The target was a type II toxin-antitoxin system HicB family antitoxin from Chloroflexota, with the sequence: MPMELSLEEHLAVPYRLVMESFEDVDGEWRRRASYPELPGCTVVGDSAVDVIDELDLLREQLIQQMFESGTPVPIPRPPLRSRPPILDEARLGFVKYLLEKGAISEHENG

The starting nanobody, numbered sequentially along its chain, was: DVQLVESGGGLVQPGGSLRLSCAASESIASLKQVAWYRQGPGEQRELVAVIFKGRGTYYADSVKGRFTISRDNAKNMVYLLMSNLRPEDTAVYYCNRNILGPWGQGTQVTVSS

Co-folded model of the target and the binder:
């Protein structure tokens, strides 16, 4: 039987990141970031830091969409496993906690 | 919670254009992303386009080159300009921040001769 991953495990699968700077048709320099192993997962924008963060938001949306629709989510490598170390899981939970409390901005109001 | 309300749908002929609007109850300048989704009859909801706070964009392959997402922070609006519409674009369109919900009523777009 094929291995079935949970949504949480799919969200932890590492994908190859590609980013480039390019001059757009209007003369503005922009950044393109993508996960080529996840179809359609590409963001274009002005700031490299913003584009990487935005690409990660898109990755989550596309994985959730594929998972809920029953479309196979690509698994080019095993999902990353954080030990239940205090720090790694606490960092992820802490970031989510801060977003819910409005102390940092990402989705605003979560 | 931020509420997002869709409008602008209608009946249009193939090749036509429509502009959908997404009105936010709070400032969109602080939202990390706003997205348009669509759900056709008997189909699963699919992501159509995203606009991010940093002005990055994403488009599904099925709509690239035909749809344009934009935001107007001053008016608290996100728009989806749909051009060269096809019958396959017929769906209820929703704007939201993620696919998990909650979902509004959406706005119906029907492309038919």
């Amino acid at each position: 039987m094929p291995m079935e991953l949970s949504l949480e495990e799919h969200l932890a699968v590492p994908y190859r990141l590609v980013m480039e700077s390019f001059e757009d048709v209007d003369g503005e320099w922009r950044r393109r970031a993508s996960y080529p192993e996840l179809p359609g997962c590409t963001v274009v924008g002005d700031s490299a830091v913003d584009v990487i963060d935005e690409l990660d938001l898109l990755r989550e949306q596309l994985i959730q969409q594929m998972f809920e629709s029953g479309t196979p989510v690509p698994i080019p490598r095993p999902p990353l496993r954080s030990r239940p170390p205090i720090l790694d899981e606490a960092r992820l939970g802490f970031v989510k906690y801060l977003l819910e409390k409005g102390a940092i901005s990402e989705h605003e109001n979560g | 919670d931020v509420q997002l309300v869709e409008s602008g749908g209608g009946l249009v002929q193939p090749g036509g254009s429509l502009r959908l609007s997404c009105a936010a109850s709070e400032s969109i300048a602080s939202l990390k992303q706003v997205a348009w989704y669509r759900q056709g009859p008997g189909e699963q909801r699919e992501l159509v386009a995203v606009i991010f706070k940093g002005r990055g964009t994403y488009y599904a392959d099925s709509v690239k080159g035909r749809f344009t997402i934009s935001r107007d922070n001053a008016k608290n609006m996100v728009y989806l300009l749909m051009s060269n519409l096809r019958p396959e674009d017929t769906a209820v369109y929703y704007c939201n921040r993620n696919i998990l919900g909650p979902w509004g009523q959406g706005t119906q777009v029907t492309v038919s001769s």

All structures and outcomes described here were computed by a predictive model rather than measured, and real binding may differ.

The first variant, Y58S, replaced a CDR2 tyrosine that rested against the target's helical residues L58 and L62. It ranked far better and became the parent sequence. The binder shifted, its I99 left target Q64, and the serine formed a hydrogen bond to the backbone of target T42. The smaller side chain probably allowed CDR2 to approach the strand containing T42.

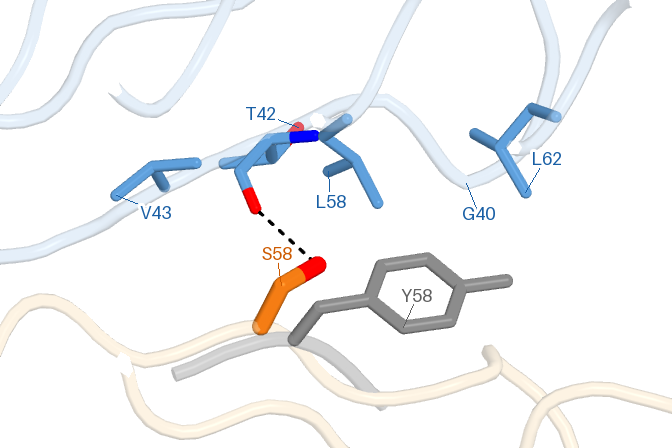
Y58S, with the old side chain in gray, the new one in orange and target residues, including T42, L58 and L62, in blue. Dashes in these pictures mark polar contacts in a single prediction; the discussion ignores those that don't recur across predictions.

Q33D, F52L and I99V were then combined. In the parent, Q33 hydrogen-bonded to target Q61, F52 lay against target V43, E54 and L57, and I99 touched target Q65. Predicted binding was far weaker, and the binder could not be placed reliably. Because the phenylalanine bridged the target's strand and helix, its loss was a plausible cause, though not an isolated one.

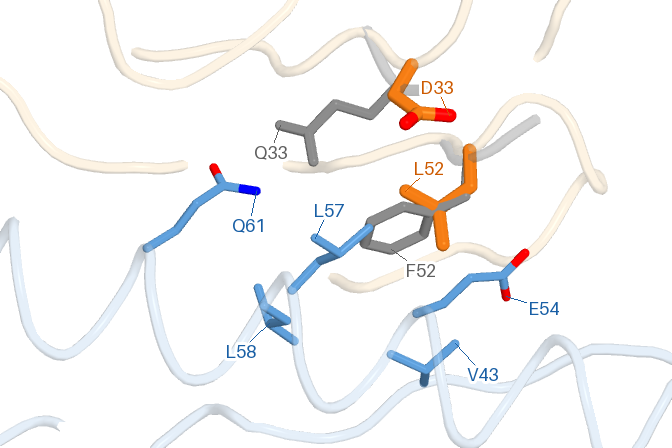
F52L and Q33D overlaid on the parent pose, beside target V43, E54, L57 and Q61.

The next variant altered two of the same contacts through F52V and I99L, and added Y59T at a residue that only grazed target G40. It greatly underperformed in silico, with no dependable binding mode. Valine may have been too short to span the surface covered by the aromatic ring.

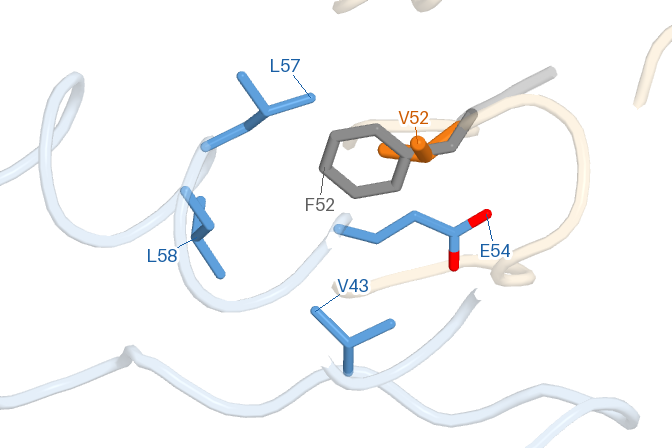
F52V overlaid on the parent pose, facing target V43, E54, L57 and L58.

F52L was also tested with G54R, T57A and I99D. Besides the packing of binder F52 and I99, this involved two hydrogen bonds from the binder's main chain, one from G54 to target E54 and one from T57 to the backbone of target V44. The variant ranked far worse and yielded no convincing complex. Reduced hydrophobic contact and a less flexible CDR2 turn could both have contributed.

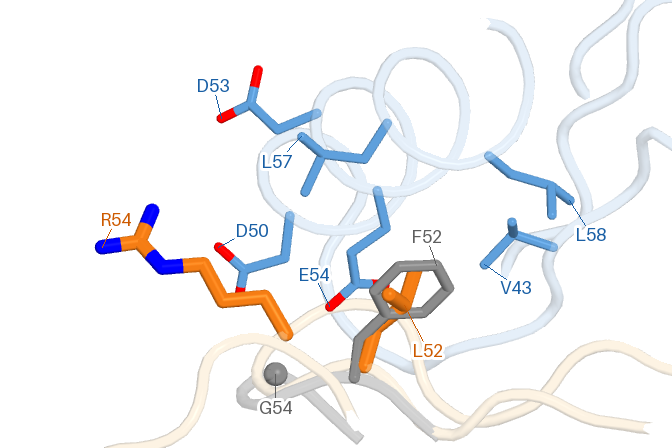
F52L and G54R overlaid on the parent pose, near target V43, D50, D53 and E54.

The reversion S58Y, which removed the serine bonded to target T42, was accompanied by K32R and N98S at positions without stable contacts. Predicted affinity was much lower. Binder R32 gained a salt bridge to target D53 and contact with target L57, and the tyrosine again met target L58, but binder F52 and T57 lost their hold on target V43 and V44. The new helix contacts apparently did not compensate for release of the strand.

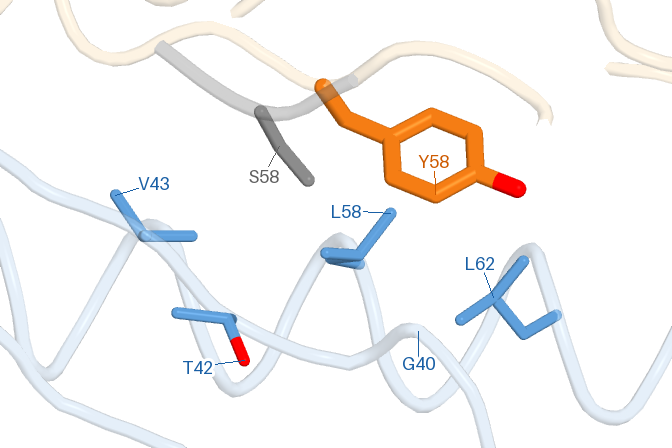
S58Y beside target T42, V43, L58 and L62.

Q33M, T57L and L100N changed, respectively, the glutamine bonded to target Q61, the threonine paired with target V44, and a CDR3 leucine with no lasting contact. This variant outperformed the parent sequence in silico and replaced it. M33 packed against target L57 and Q61, the new leucine preserved the backbone pairing, and N100 hydrogen-bonded to target Q64. In addition, binder L47 reached target L62, while I99 gained a backbone bond to target Q61 and contact with Q64. Fuller coverage of the helix was the likely benefit, although no single mutation could be credited.

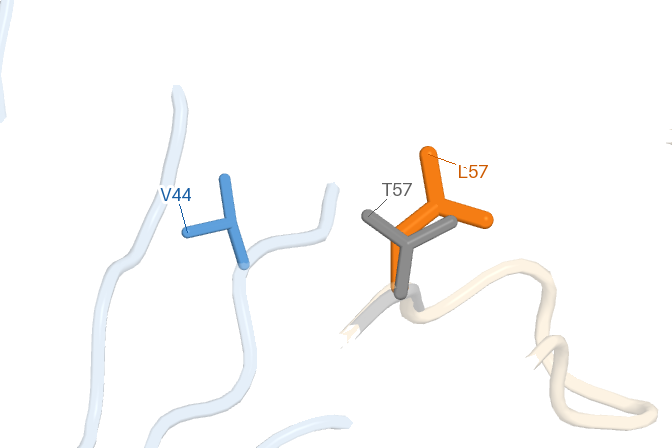
T57L alongside target V44.

S58E alone exchanged the serine bonded to the backbone of target T42 for glutamate. The mutation was predicted to be very harmful, leaving the binder without a reliable position. Glutamate is longer, charged and lacks serine's hydroxyl donor, so it probably fitted poorly so close to the strand.

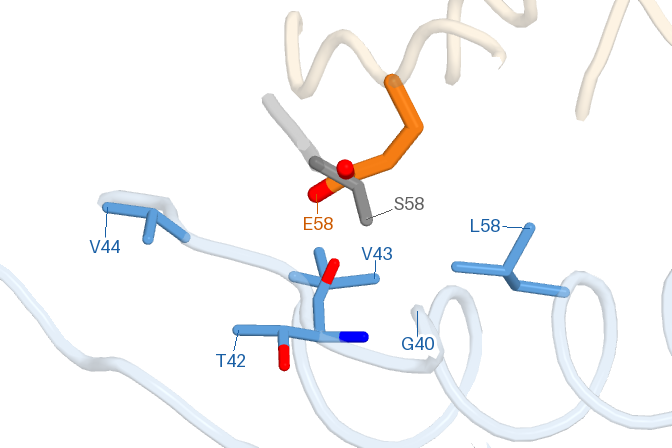
S58E near target G40, T42, V43 and V44.

The same serine became arginine in a variant comprising R55G, L57I, S58R and G101A. Binder R55 had brushed target V44, D46 and E54, binder L57 had paired with target V44, and G101 had no regular partner. The combination ranked worse. The pairing survived, and R58 bonded to the backbone of target G40 while lying against target T42 and L58. Binder Q44 and F52 also gained contacts, but these additions may not have offset the lost hydrogen bond to target T42.

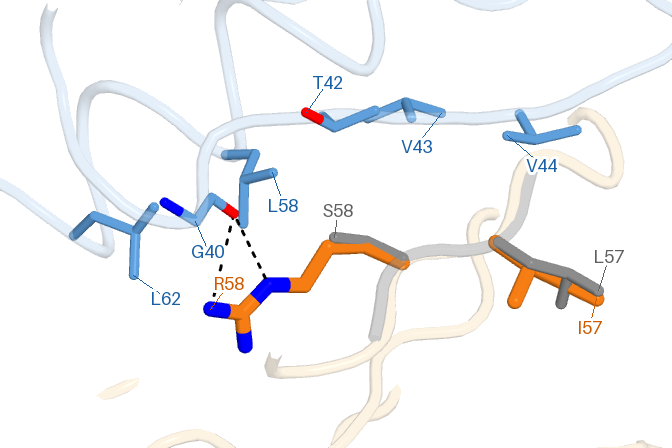
S58R and L57I with target G40, T42, V44 and L58.

L57Y, S58L and I99Y enlarged both strand-binding residues and the isoleucine that engaged target Q61, Q64 and Q65. Predicted binding was much weaker. Binder Y57 remained paired with target V44, but the new leucine offered only packing in place of the serine's hydrogen bond. Y99 touched target Q65 and E68, while framework residues Q44 and L47 lost contacts with target S69 and Q65. The added bulk may have disturbed the fit on both strand and helix.

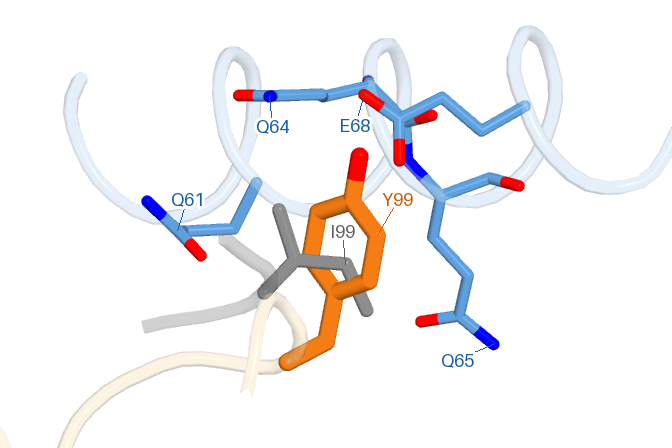
I99Y against target Q61, Q64, Q65 and E68.

Within CDR2, V50P and R55G altered residues with only marginal contacts, while G56T replaced a glycine whose backbone bonded to target E54. Together they underperformed by a wide margin in silico. The threonine kept that bond, added another and touched target V44, G45, D50 and V51. Despite some gains elsewhere, however, binder M33, L47 and F52 lost their packing against target L57, L62 and V43, respectively. Accommodating the threonine or the proline seemingly displaced more useful interactions.

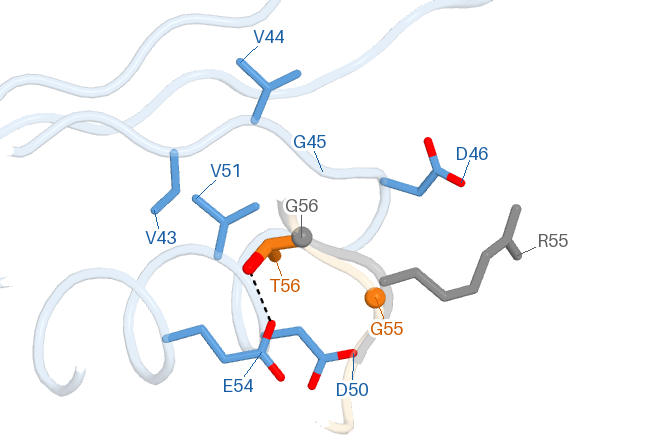
G56T and R55G near target V44, G45, D50, V51 and E54.

N98D introduced a negative charge at a CDR3 position in glancing contact with target Q61. It was predicted to be harmless but offered no clear advantage, and was not retained. The aspartate only skimmed target Q61 and Q64, consistent with a peripheral role.

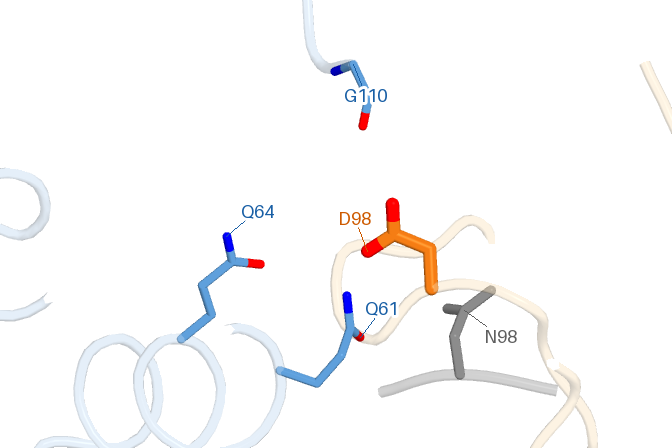
N98D beside target Q61 and Q64.

G54N, R55Y and I99L affected a glycine bonded to target E54, its loosely engaged neighbour, and the isoleucine on target Q61, Q64 and Q65. Predicted affinity was essentially unchanged, and the parent sequence was kept. Binder N54 leaned on target D50 instead, and L99 maintained the backbone bond to target Q61, although binder L47 lost its contacts with target L62 and Q65. These positions therefore appeared to tolerate some variation.

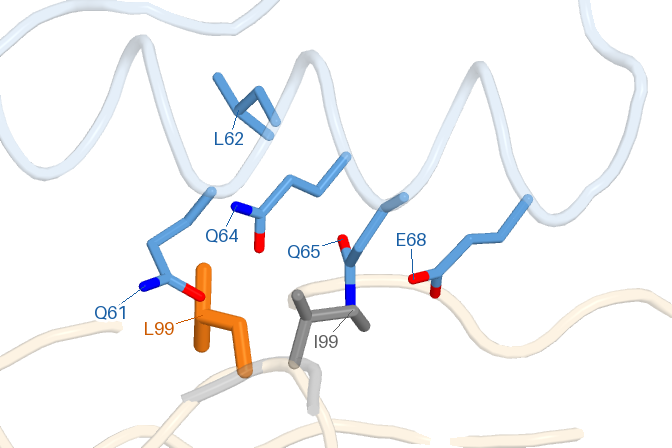
I99L with target Q61, L62, Q64 and Q65.

S58Y was revisited with K53R, R55G and L57I, changing the two residues bonded to target T42 and V44 and two with little or no contact. The result ranked far below the parent. Backbone pairing persisted and several helix contacts formed, but the tyrosine rested on target L58 without bonding to T42, and binder M33 and L47 lost hydrophobic contacts. This again suggested that a large residue was poorly suited to binder position 58.

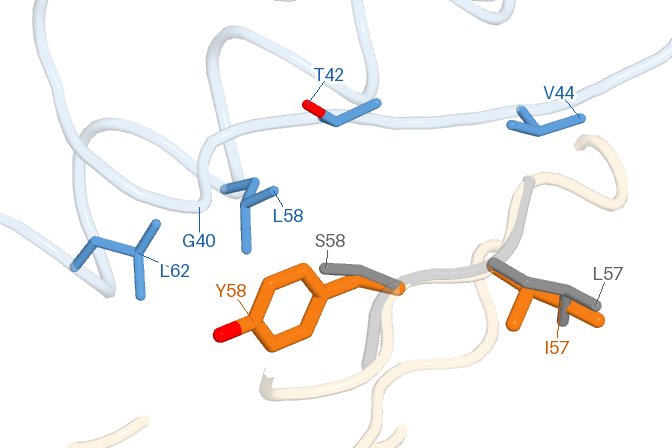
S58Y and L57I near target T42, V44 and L58, with the parent overlaid on the variant's pose.

G54E, R55H and G56F rewrote the CDR2 turn, in which both glycines bonded through their backbones to target E54. Predicted binding was far weaker, and no credible arrangement emerged. The turn may have needed glycine's compactness and flexibility, and the new glutamate could have been repelled by target D50 and E54.

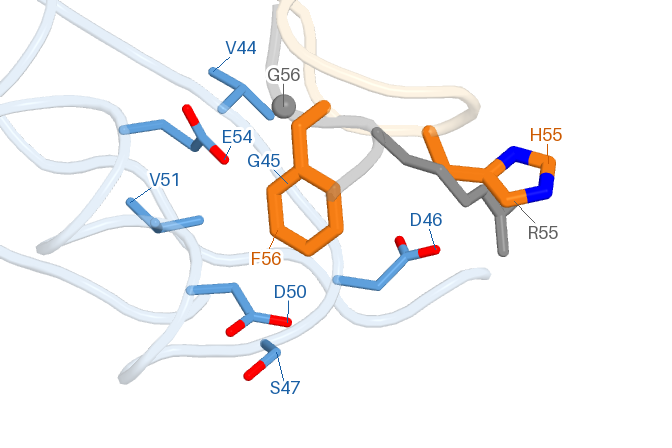
G56F and R55H near target V44, G45, D46, D50 and E54.

Another variant carried F52S, G56P, L57P and N98I, replacing the bridging ring, the residues bonded to target E54 and V44, and the asparagine near target Q61. It was predicted to be severely harmful and gave no trustworthy complex. Proline lacks an amide hydrogen and restricts the main chain, so disrupted backbone bonding may have compounded the loss of the ring.

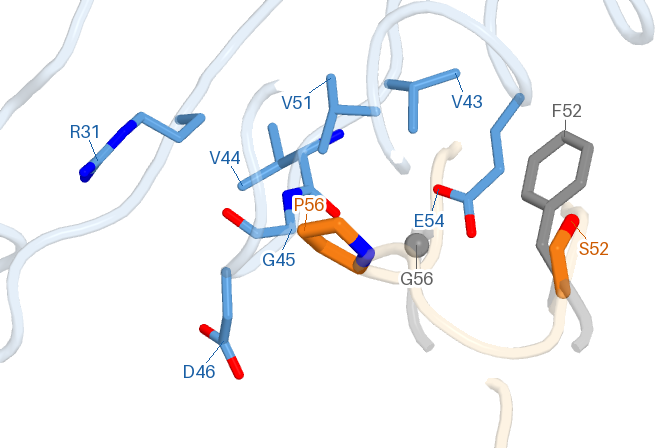
F52S and G56P overlaid on the parent pose, by target V43, V44, G45 and E54.

A29L, K53R, N98D and G101A were spread over all three CDRs, at positions with no persistent contact beyond the light touch of N98 on target Q61. Predicted affinity was higher, and all four mutations entered the parent sequence. None of the new side chains made a substantial contact, although binder F52 now also reached target L58. The contacts did not clearly explain the gain, which may have arisen indirectly through loop conformation.

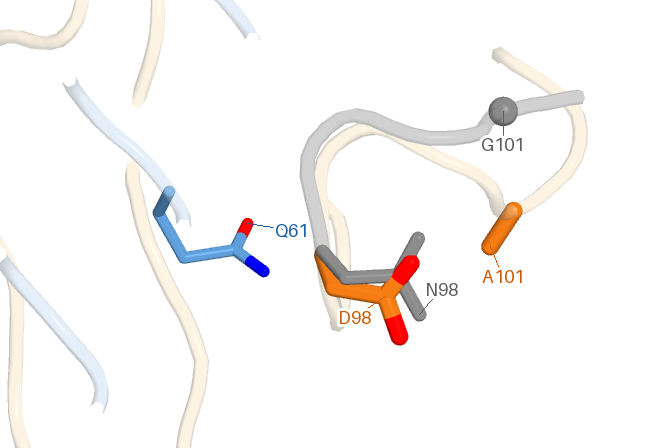
N98D and G101A in the vicinity of target Q61.

On this background, F52N, D98L and I99E replaced the ring spanning target V43, E54, L57 and L58, the aspartate near target Q61, and the isoleucine on target Q64 and Q65. The variant ranked far worse, and its placement was uncertain. Making two hydrophobic contact residues polar probably removed important packing.

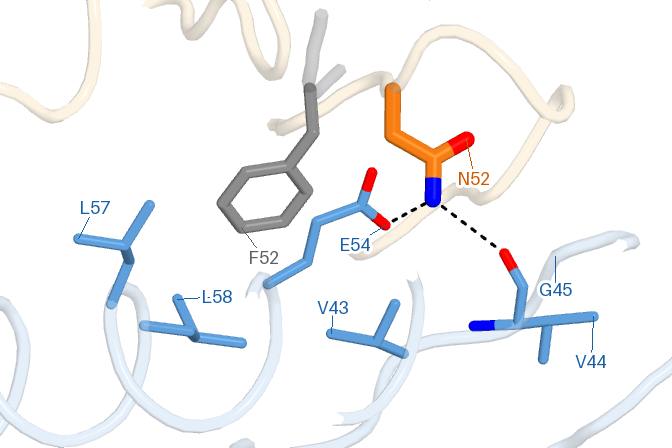
F52N facing target V43, E54, L57 and L58.

M33Y, F52R and G54N changed the methionine on target L57 and Q61, the same ring, and a glycine bonded to target E54. This set underperformed heavily in silico, without a well-defined complex. Since G54N had been tolerated in another combination, the likelier causes were a charge on the hydrophobic patch or extra bulk at binder position 33.

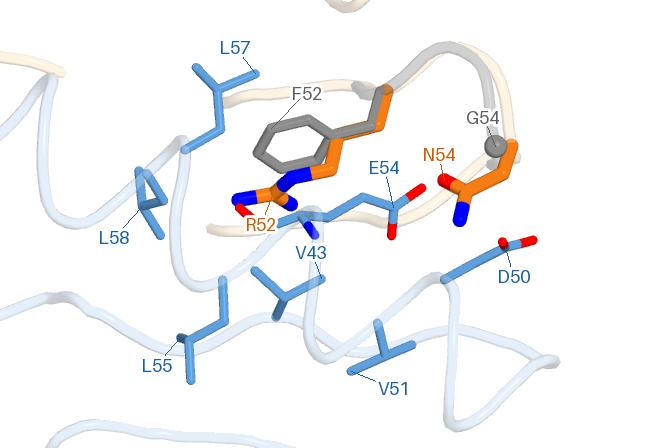
F52R and G54N overlaid on the parent pose, near target V43, D50, E54 and L58.

G56Y alone placed an aromatic side chain on the other glycine bonded to target E54. Predicted affinity was far lower, and the binder adopted no reliable orientation. As every variant that altered this glycine had fared badly, the position probably had little room for a side chain or required a conformation favored by glycine.

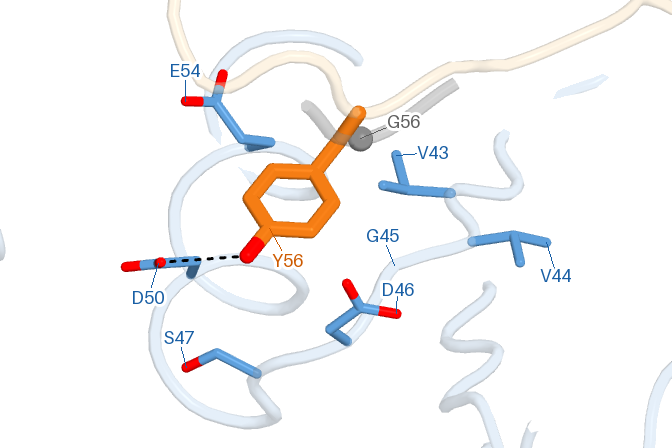
G56Y among target V44, G45, D46, D50 and E54.

The best design overall carried A29L, Q33M, K53R, T57L, Y58S, N98D, L100N and G101A. It ranked far better than the starting nanobody and had a confidently predicted interface. Its sequence was: DVQLVESGGGLVQPGGSLRLSCAASESILSLKMVAWYRQGPGEQRELVAVIFRGRGLSYADSVKGRFTISRDNAKNMVYLLMSNLRPEDTAVYYCNRDINAPWGQGTQVTVSS

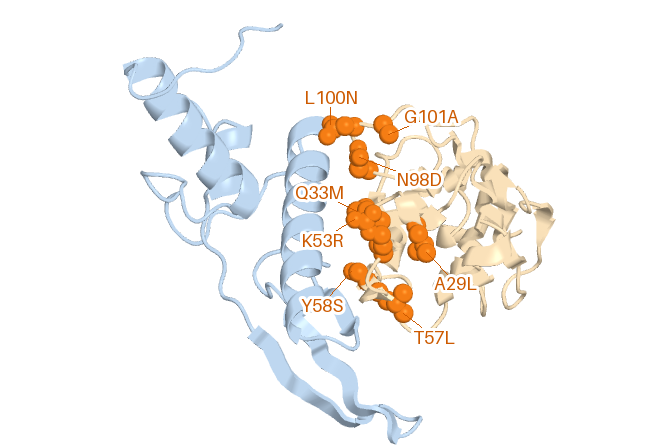
The final complex, with the target in pale blue, the binder in pale orange and side chains that differ from the start as orange spheres.

Taken together, the predictions favored a binder that held the target's strand and adjacent helix at once. On the strand, they favored a small hydrogen-bonding serine at binder position 58, directed at the backbone of target T42, and main-chain pairing from position 57 to target V44, which several side chains supported. Between strand and helix, the preferred design placed the aromatic F52 over target V43, E54, L57 and L58, followed by a compact turn bonded to target E54, in which G56 appeared less replaceable than G54. Along the helix, it used hydrophobic M33 and I99 and polar N100 against target L57, Q61, Q64 and Q65, supported by binder K32 and framework residues Q44 and L47.

The predictions disfavored large or charged residues at binder position 58 and every substitution tried at G56. They also disfavored all variants that replaced F52, put proline in CDR2 or made position 99 acidic, although those mutations were tested only in combinations. Additional contacts were generally not predicted to help when they came at the expense of the strand hydrogen bonds or the central hydrophobic packing.